# Fitting a helical minibinder to the regulator AlpA

A surface that mixes exposed nonpolar side chains with charges and open backbone groups poses a double problem: a partner must cover the greasy parts while replacing the hydrogen bonds that polar groups would otherwise make with water. The site considered here, on the predicted DNA-binding transcriptional regulator AlpA from Nitrosomonadales, is such a surface.

Target sequence: MQLNIQTRTTTFLRLPKVREIAGGVASSTIWGWVKAGKFPKPIKLSENCTAWKAADVEAWAQDRIAASQDAEV

Starting binder, 83 residues in length: SEEEEKKAAERAADKLEKRFEKNGLDKDSVIDYMGIALIYGMKKRARKQYKKVVKKNPDPELVAEAKDILDKVEAAADDDDDD

Predicted structure:
């Protein structure tokens, strides 16, 4: 019954999910954006596990959405 | 600092290399390695790792993704040939 009691989804996202959120872009695109300072840097969850904070990716996505909506003020 | 970040990145790359020796070249870890190499300009490491992928795990999708990252590494303005 309580196999998955989470108030939110994941706190961390691996690259495949990050790619999906970014619109299905290539892995090289994500990494290139990180190098250029246009995408949040990942963090290291363990010795062999690199991930992104979901909050950082979400903030990036919201910034992209806001830019595309173009505030009419 | 930048120096501390690069040293941490080098340690991460070293740990991933040990993982590859024990566990093989899984797609996610290989792509993480190539990405770290891109961010910190580790040209020589990226080339060596790409060659290992082609030889040991030539999954077409993985090879293509790794090649795309390697191409960005090779094109980067930071042409540091330390390694």
């Amino acid at each position: 019954m309580q196999l998955n009691i989470q108030t939110r989804t994941t706190t961390f996202l691996r690259l495949p999910k990050v790619r999906e959120i970014a619109g299905g872009v290539a892995s090289s695109t994500i990494w290139g954006w990180v190098k250029a300072g246009k995408f949040p840097k990942p963090i290291k969850l363990s010795e062999n596990c690199t991930a992104w904070k979901a909050a950082d990716v979400e903030a990036w996505a919201q910034d992209r959405i806001a830019a595309s909506q173009d505030a009419e003020v | 600092s930048e120096e501390e970040e690069k040293k941490a990145a080098e340690r991460a790359a070293d740990k991933l290399e040990k993982r590859f020796e024990k566990n093989g070249l899984d797609k996610d870890s290989v792509i993480d390695y190539m990405g770290i190499a891109l961010i910190y300009g580790m040209k020589k490491r990226a080339r060596k790792q790409y060659k290992k992928v082609v030889k040991k795990n030539p999954d077409p999708e993985l090879v293509a993704e790794a090649k795309d990252i390697l191409d960005k590494v090779e094109a980067a303005a930071d042409d540091d040939d330390d390694d």

All structures and binding effects described here are computed estimates, which only experiments could confirm. Edited positions always belong to the binder, and each design is built from and compared with the best design so far.

## 1. Positions 12 and 65

With A to E at position 12 and E to F at position 65, the design is much less likely to bind, by the model. In helix 4, E65 forms a salt bridge with target R19 and a hydrogen bond to target S27, and phenylalanine can supply neither. That loss may explain the lack of a reliable binding arrangement, although the helix 1 edit near target K44 could contribute. Neither edit is kept.

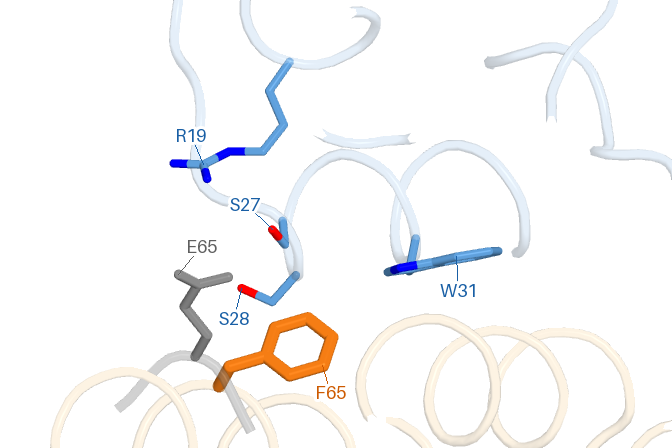
E to F at position 65, with the old side chain gray, the new one orange, and target R19, S27, S28 and W31 blue. Only one of the repeated predictions is pictured each time, with dashes for its possible hydrogen bonds; only those that persist from model to model count as bonds in the text.

## 2. Positions 49 and 68

Q to L at position 49 and D to A at position 68 leave predicted binding about the same. Position 49, in helix 3, makes no lasting target contact, and position 68, in helix 4, only grazes target S28 with either side chain. The starting design stands.

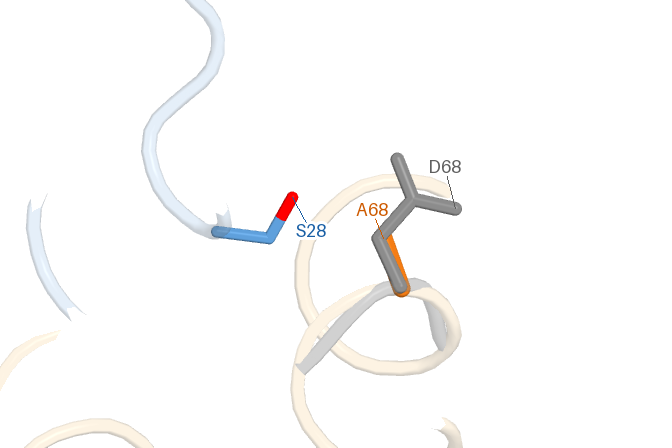
D to A at position 68, beside target S28.

## 3. Positions 19 and 38

With R to W at position 19 and L to F at position 38, the design is predicted to bind much more tightly. In helix 1, W19 covers target E47 as well as N48. In helix 2, F38 lies against target W31 and K35, as leucine does, and adds G32.

Elsewhere, binder S29 and D32 gain hydrogen bonds to the backbone of target N48 and T50, respectively, and binder I36 meets target W31. The broad rings may seat the whole interface better. Both edits carry forward.

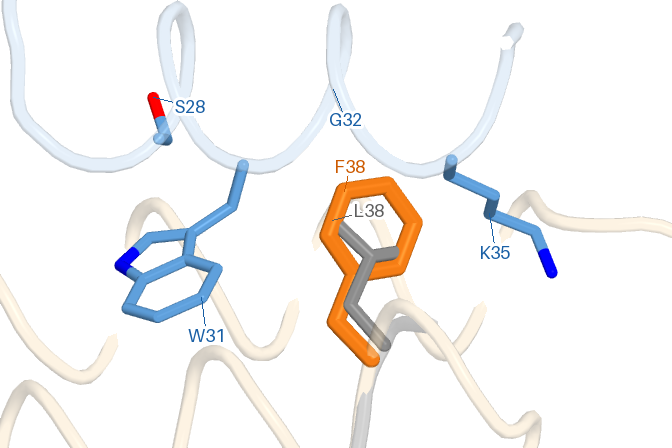
L to F at position 38, with target S28, W31, G32 and K35.

## 4. Positions 19 and 75

W to R at position 19 and A to E at position 75 give much weaker predicted binding. Arginine only brushes target N48, and the contacts just gained by binder S29, D32 and I36 disappear, although binder K15 now pairs with target E47. Position 75, in helix 4, stays clear of the target, so the lost ring is the likelier cause. Both edits are dropped.

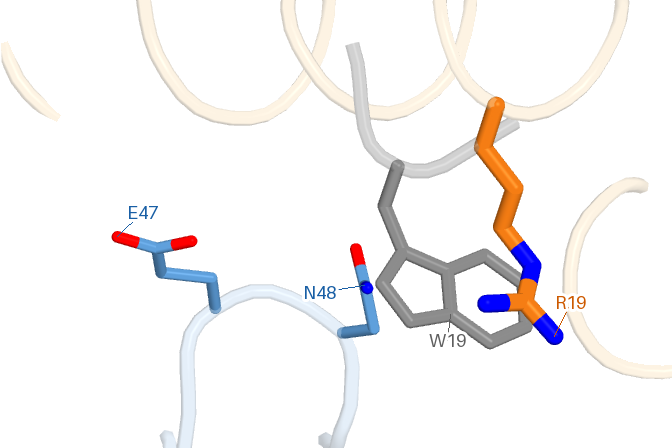
W to R at position 19, beside target E47 and N48.

## 5. Positions 15 and 32

After K to W at position 15 and D to M at position 32, the design is predicted to bind much more weakly. W15 rests on target E47 and N48, and M32 on target W31, T50 and W52. This extra packing apparently cannot replace the salt bridge from D32, in helix 2, to target R14, or its hydrogen bond to the target T50 backbone. Binder S29 also loses its hydrogen bond. Neither edit stays.

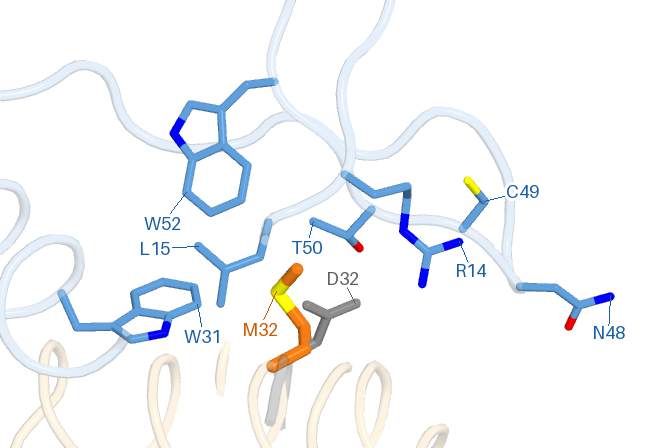
D to M at position 32, near target R14, W31, T50 and W52.

## 6. Positions 29 and 31

S to E at position 29 and I to G at position 31 make binding much less likely, by the model. No convincing complex forms. Glutamate may be too long for serine's place against the target N48 backbone, while glycine removes light contacts with target L15, S27 and W31 and may loosen helix 2. Both are discarded.

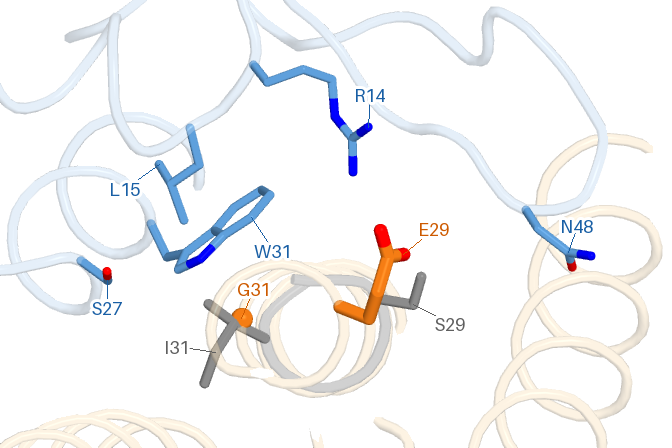
S to E at position 29 and I to G at position 31, near target L15, S27, W31 and N48.

## 7. Positions 16 and 39

The design with L to F at position 16 and I to V at position 39 is predicted to bind more tightly. F16, in helix 1, keeps leucine's contact with target N48. The smaller V39, in helix 2, leaves target W31 but retains V34 and K35, adding a backbone hydrogen bond to the latter.

Binder S29 gains a hydrogen bond to target N48, while helix 4 loses some contact with target S27 and S28. This suggests a small reseating, which cannot be assigned to either edit alone. Both carry forward.

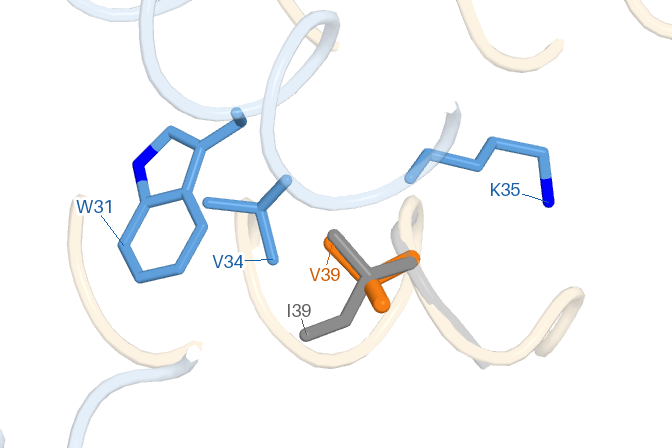
I to V at position 39, with target W31, V34 and K35.

## 8. Positions 5 and 15

E to D at position 5 and K to Y at position 15 scarcely alter predicted binding. Tyrosine lies against target K44 and E47 just as lysine does. The shorter D5 loses the salt bridge to target K41, which suggests that this helix 1 charge pair contributes little. The edits are set aside.

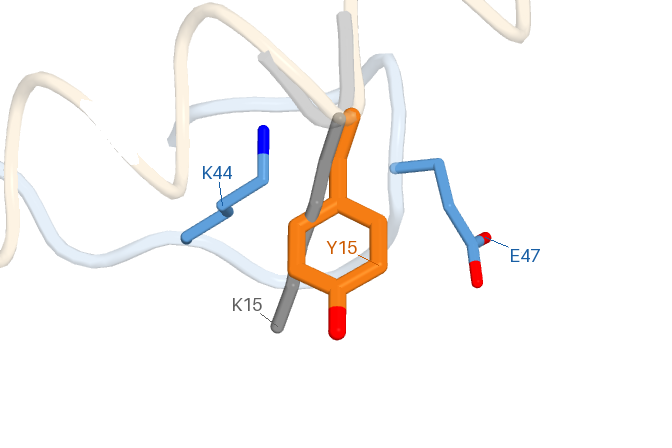
K to Y at position 15, beside target K44 and E47.

## 9. Positions 15 and 19

With K to Q at position 15 and W to Y at position 19, the design is predicted to bind about as tightly. Q15 preserves the contacts with target K44 and E47. Like tryptophan, Y19 covers target E47 and N48 and hydrogen-bonds to N48, so either polar aromatic seems to serve. The best design so far is unchanged.

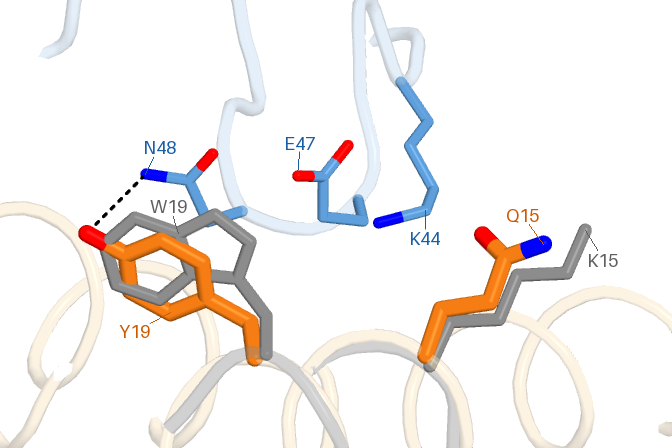
W to Y at position 19 and K to Q at position 15, with target K44, E47 and N48.

## 10. Positions 35 and 36

G to V at position 35 and I to A at position 36 leave the design far less likely to bind, by the model. Both original helix 2 residues meet target W31, and the variant has no dependable placement. Valine may crowd the ring while alanine withdraws packing from it. Neither is retained.

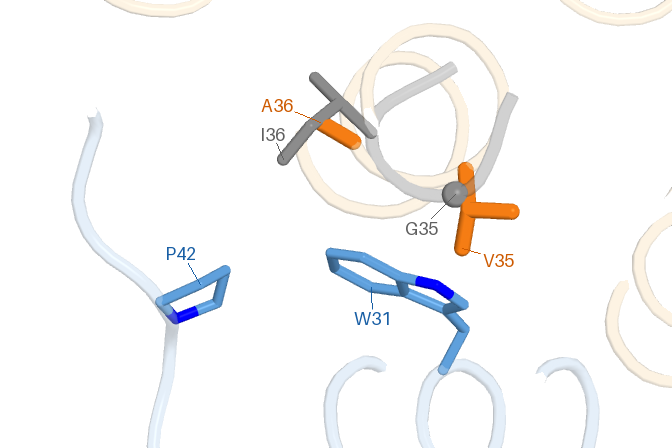
G to V at position 35 and I to A at position 36, with target W31 and P42.

## 11. Positions 32 and 68

For D to K at position 32 and D to Q at position 68, the model makes binding much less likely. It finds no settled complex. Position 68 tolerates alanine in design 2, so suspicion falls on K32, which puts a positive charge where aspartate pairs with target R14. Both edits are dropped.

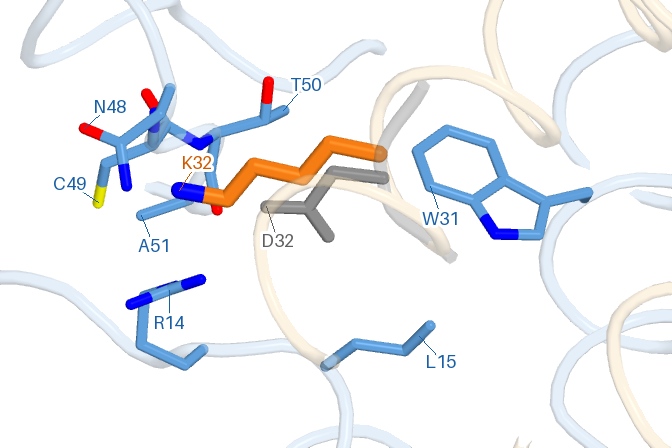
D to K at position 32, overlaid on the earlier design's pose near target R14, W31 and T50.

## 12. Positions 31 and 32

I to A at position 31 and D to E at position 32 sharply lower the modelled likelihood of binding. The binder's placement becomes uncertain. Glutamate keeps the charge but may be too long to engage both target R14 and the T50 backbone. Alternatively, alanine may leave a gap near target L15 and W31. Neither edit stays.

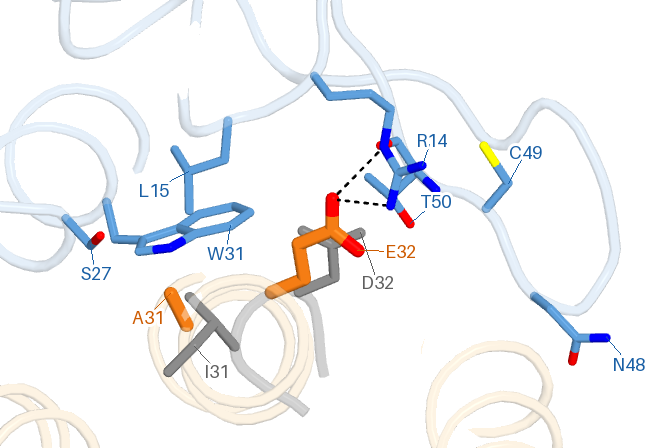
D to E at position 32 and I to A at position 31, near target R14, L15, W31 and T50.

## 13. Positions 35 and 68

With G to F at position 35 and D to T at position 68, binding is much less likely, by the model. No reliable arrangement emerges. D68 only skims target S28, so the likelier trouble is a phenyl ring where glycine lets helix 2 approach target W31. The pair is discarded.

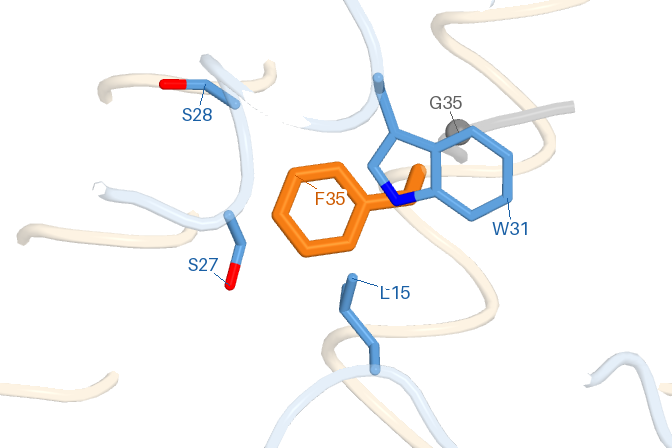
G to F at position 35, with target L15, S27, S28 and W31.

## 14. Positions 16 and 41

F to E at position 16 and G to E at position 41 leave predicted binding essentially level. E16 trades packing against target N48 for contact with E47 and a salt bridge to K44. In a binder loop, E41 pairs with target K35. Lost packing by binder A12 and K15, and a lost S29 hydrogen bond, may offset these gains. Neither edit is adopted.

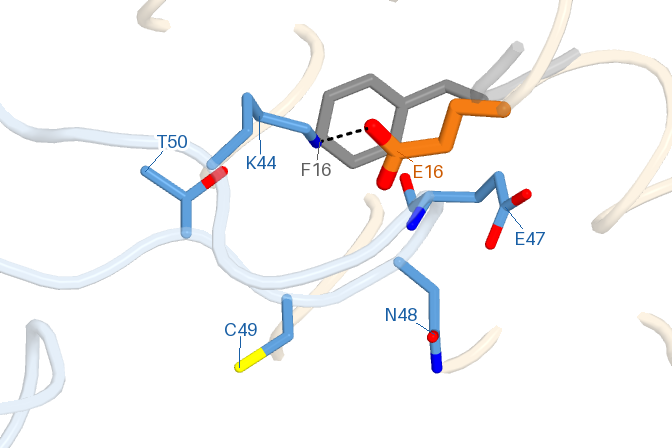
F to E at position 16, near target K44, E47 and N48.

## 15. Positions 10 and 15

With E to K at position 10 and K to Q at position 15, the design is predicted to bind more tightly. Local contacts do not explain why: position 10, in helix 1, has no persistent target partner, and position 15 still meets target K44 and E47. A salt bridge does appear between binder D78, in the tail, and target K35. Both edits carry forward.

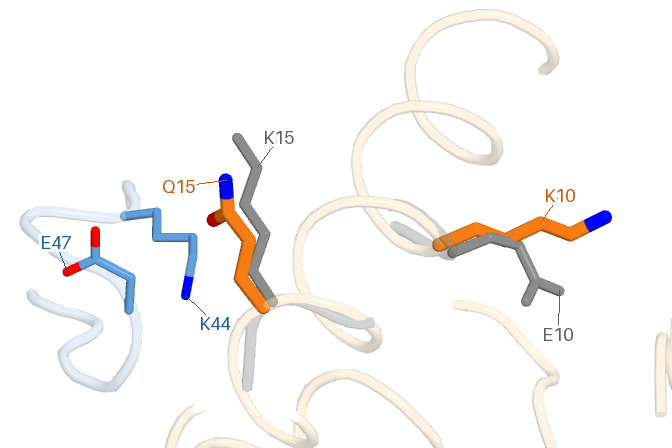
K to Q at position 15 and E to K at position 10, with target K44 and E47.

## 16. Positions 35 and 78

G to D at position 35 and D to L at position 78 make the design far less likely to bind, by the model. The complex is poorly defined. Aspartate probably forces bulk and charge against target W31, and leucine cannot keep the salt bridge to target K35. Both are dropped.

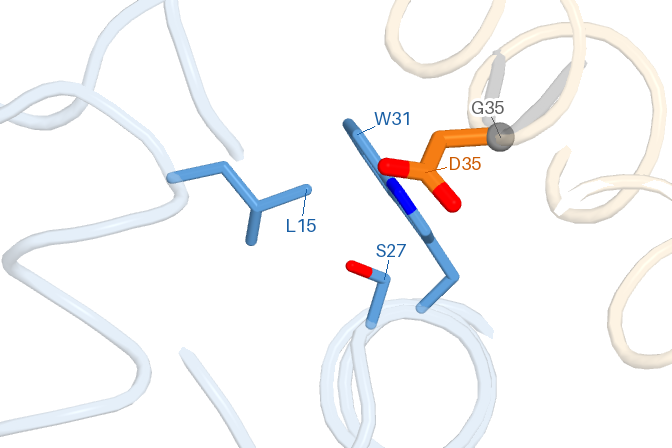
G to D at position 35, overlaid on the earlier design's pose with target L15, S27 and W31.

## 17. Positions 15 and 39

After Q to E at position 15 and V to K at position 39, modelled binding is much less likely. No trustworthy fit remains. Repulsion is plausible at both sites: E15 would face target E47, and K39 would replace a nonpolar contact beside target V34 and K35. Neither is kept.

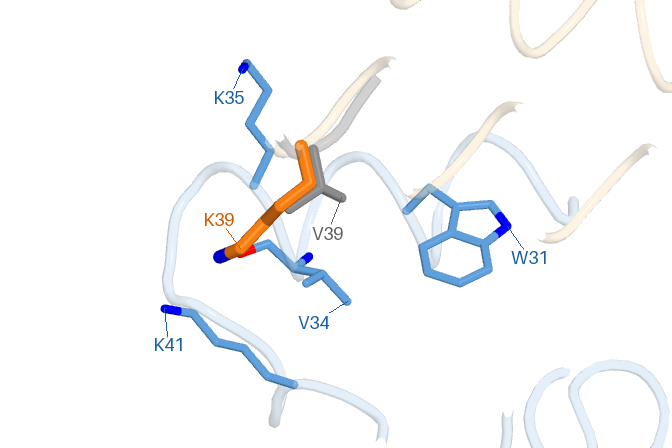
V to K at position 39, overlaid on the earlier design's pose with target W31, V34, K35 and K41.

## 18. Positions 35 and 38

The design with G to E at position 35 and F to L at position 38 is much less likely to bind, by the model. It has no clear docking position. Leucine removes the ring lying over target W31, G32 and K35, but the starting design docks with leucine, so crowding by E35 seems the larger problem. Both edits are discarded.

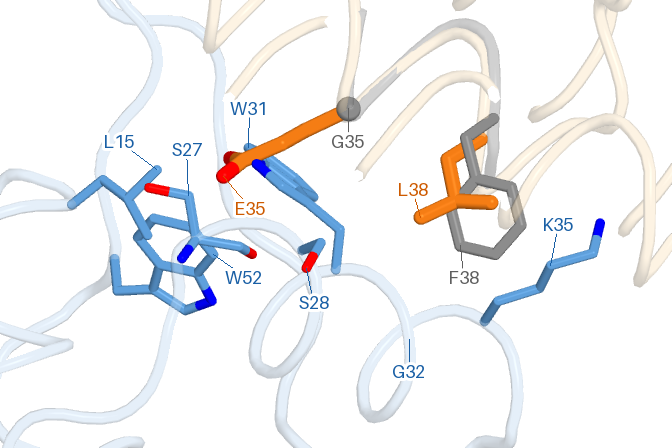
F to L at position 38 and G to E at position 35, overlaid on the earlier design's pose near target W31, G32 and K35.

## 19. Positions 31 and 78

I to K at position 31 and D to E at position 78 greatly reduce the modelled chance of binding. No well-defined complex results. E78 keeps the charge that pairs with target K35, so the likelier cause is a lysine brought near nonpolar target L15 and W31 and positive target R19. Neither edit is retained.

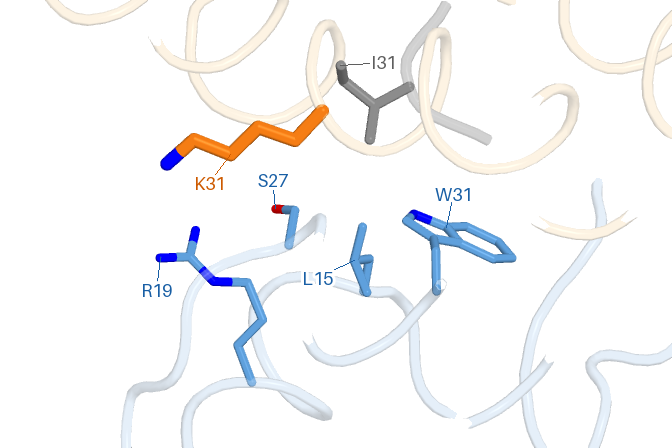
I to K at position 31, with target L15, R19, S27 and W31.

## What AlpA asks of a binder

Design 15 is the best overall, with a confidently modelled interface and much tighter predicted binding than the start. Its new residues are K10, Q15, F16, W19, F38 and V39.

Final sequence: SEEEEKKAAKRAADQFEKWFEKNGLDKDSVIDYMGIAFVYGMKKRARKQYKKVVKKNPDPELVAEAKDILDKVEAAADDDDDD

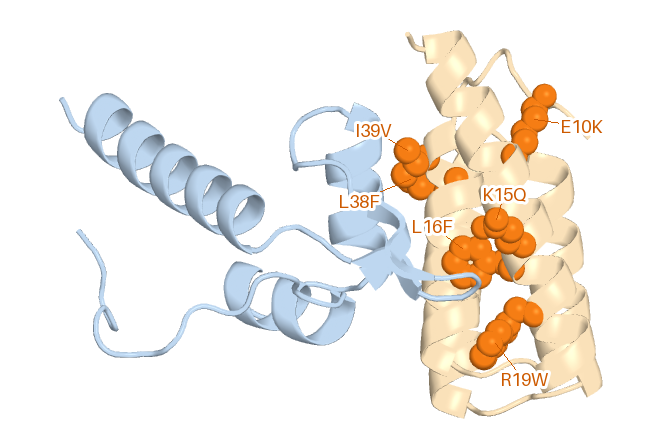
The final complex, with the target pale blue, the binder pale orange and side chains that differ from the start as orange spheres.

Because the edits come in pairs, preferences at single positions are inferences. Around target W31, the predictions favor a close nonpolar fit from helix 2: glycine at 35, isoleucines at 31 and 36, phenylalanine at 38 and a compact hydrophobic residue at 39. Over target E47 and N48, they favor tryptophan or tyrosine at binder position 19, while positions 15 and 16 accept more variety.

They also favor short, well-placed polar side chains, with binder S29 bonding to target N48 and binder D32 engaging target R14 and the T50 backbone. Binder E65 supplies an acidic partner for target R19. Peripheral salt bridges seem more negotiable.

The predictions argue against adding a side chain at 35, shrinking or charging 31, placing lysine at 39, and giving up the acids at 32 or 65 for greasier residues.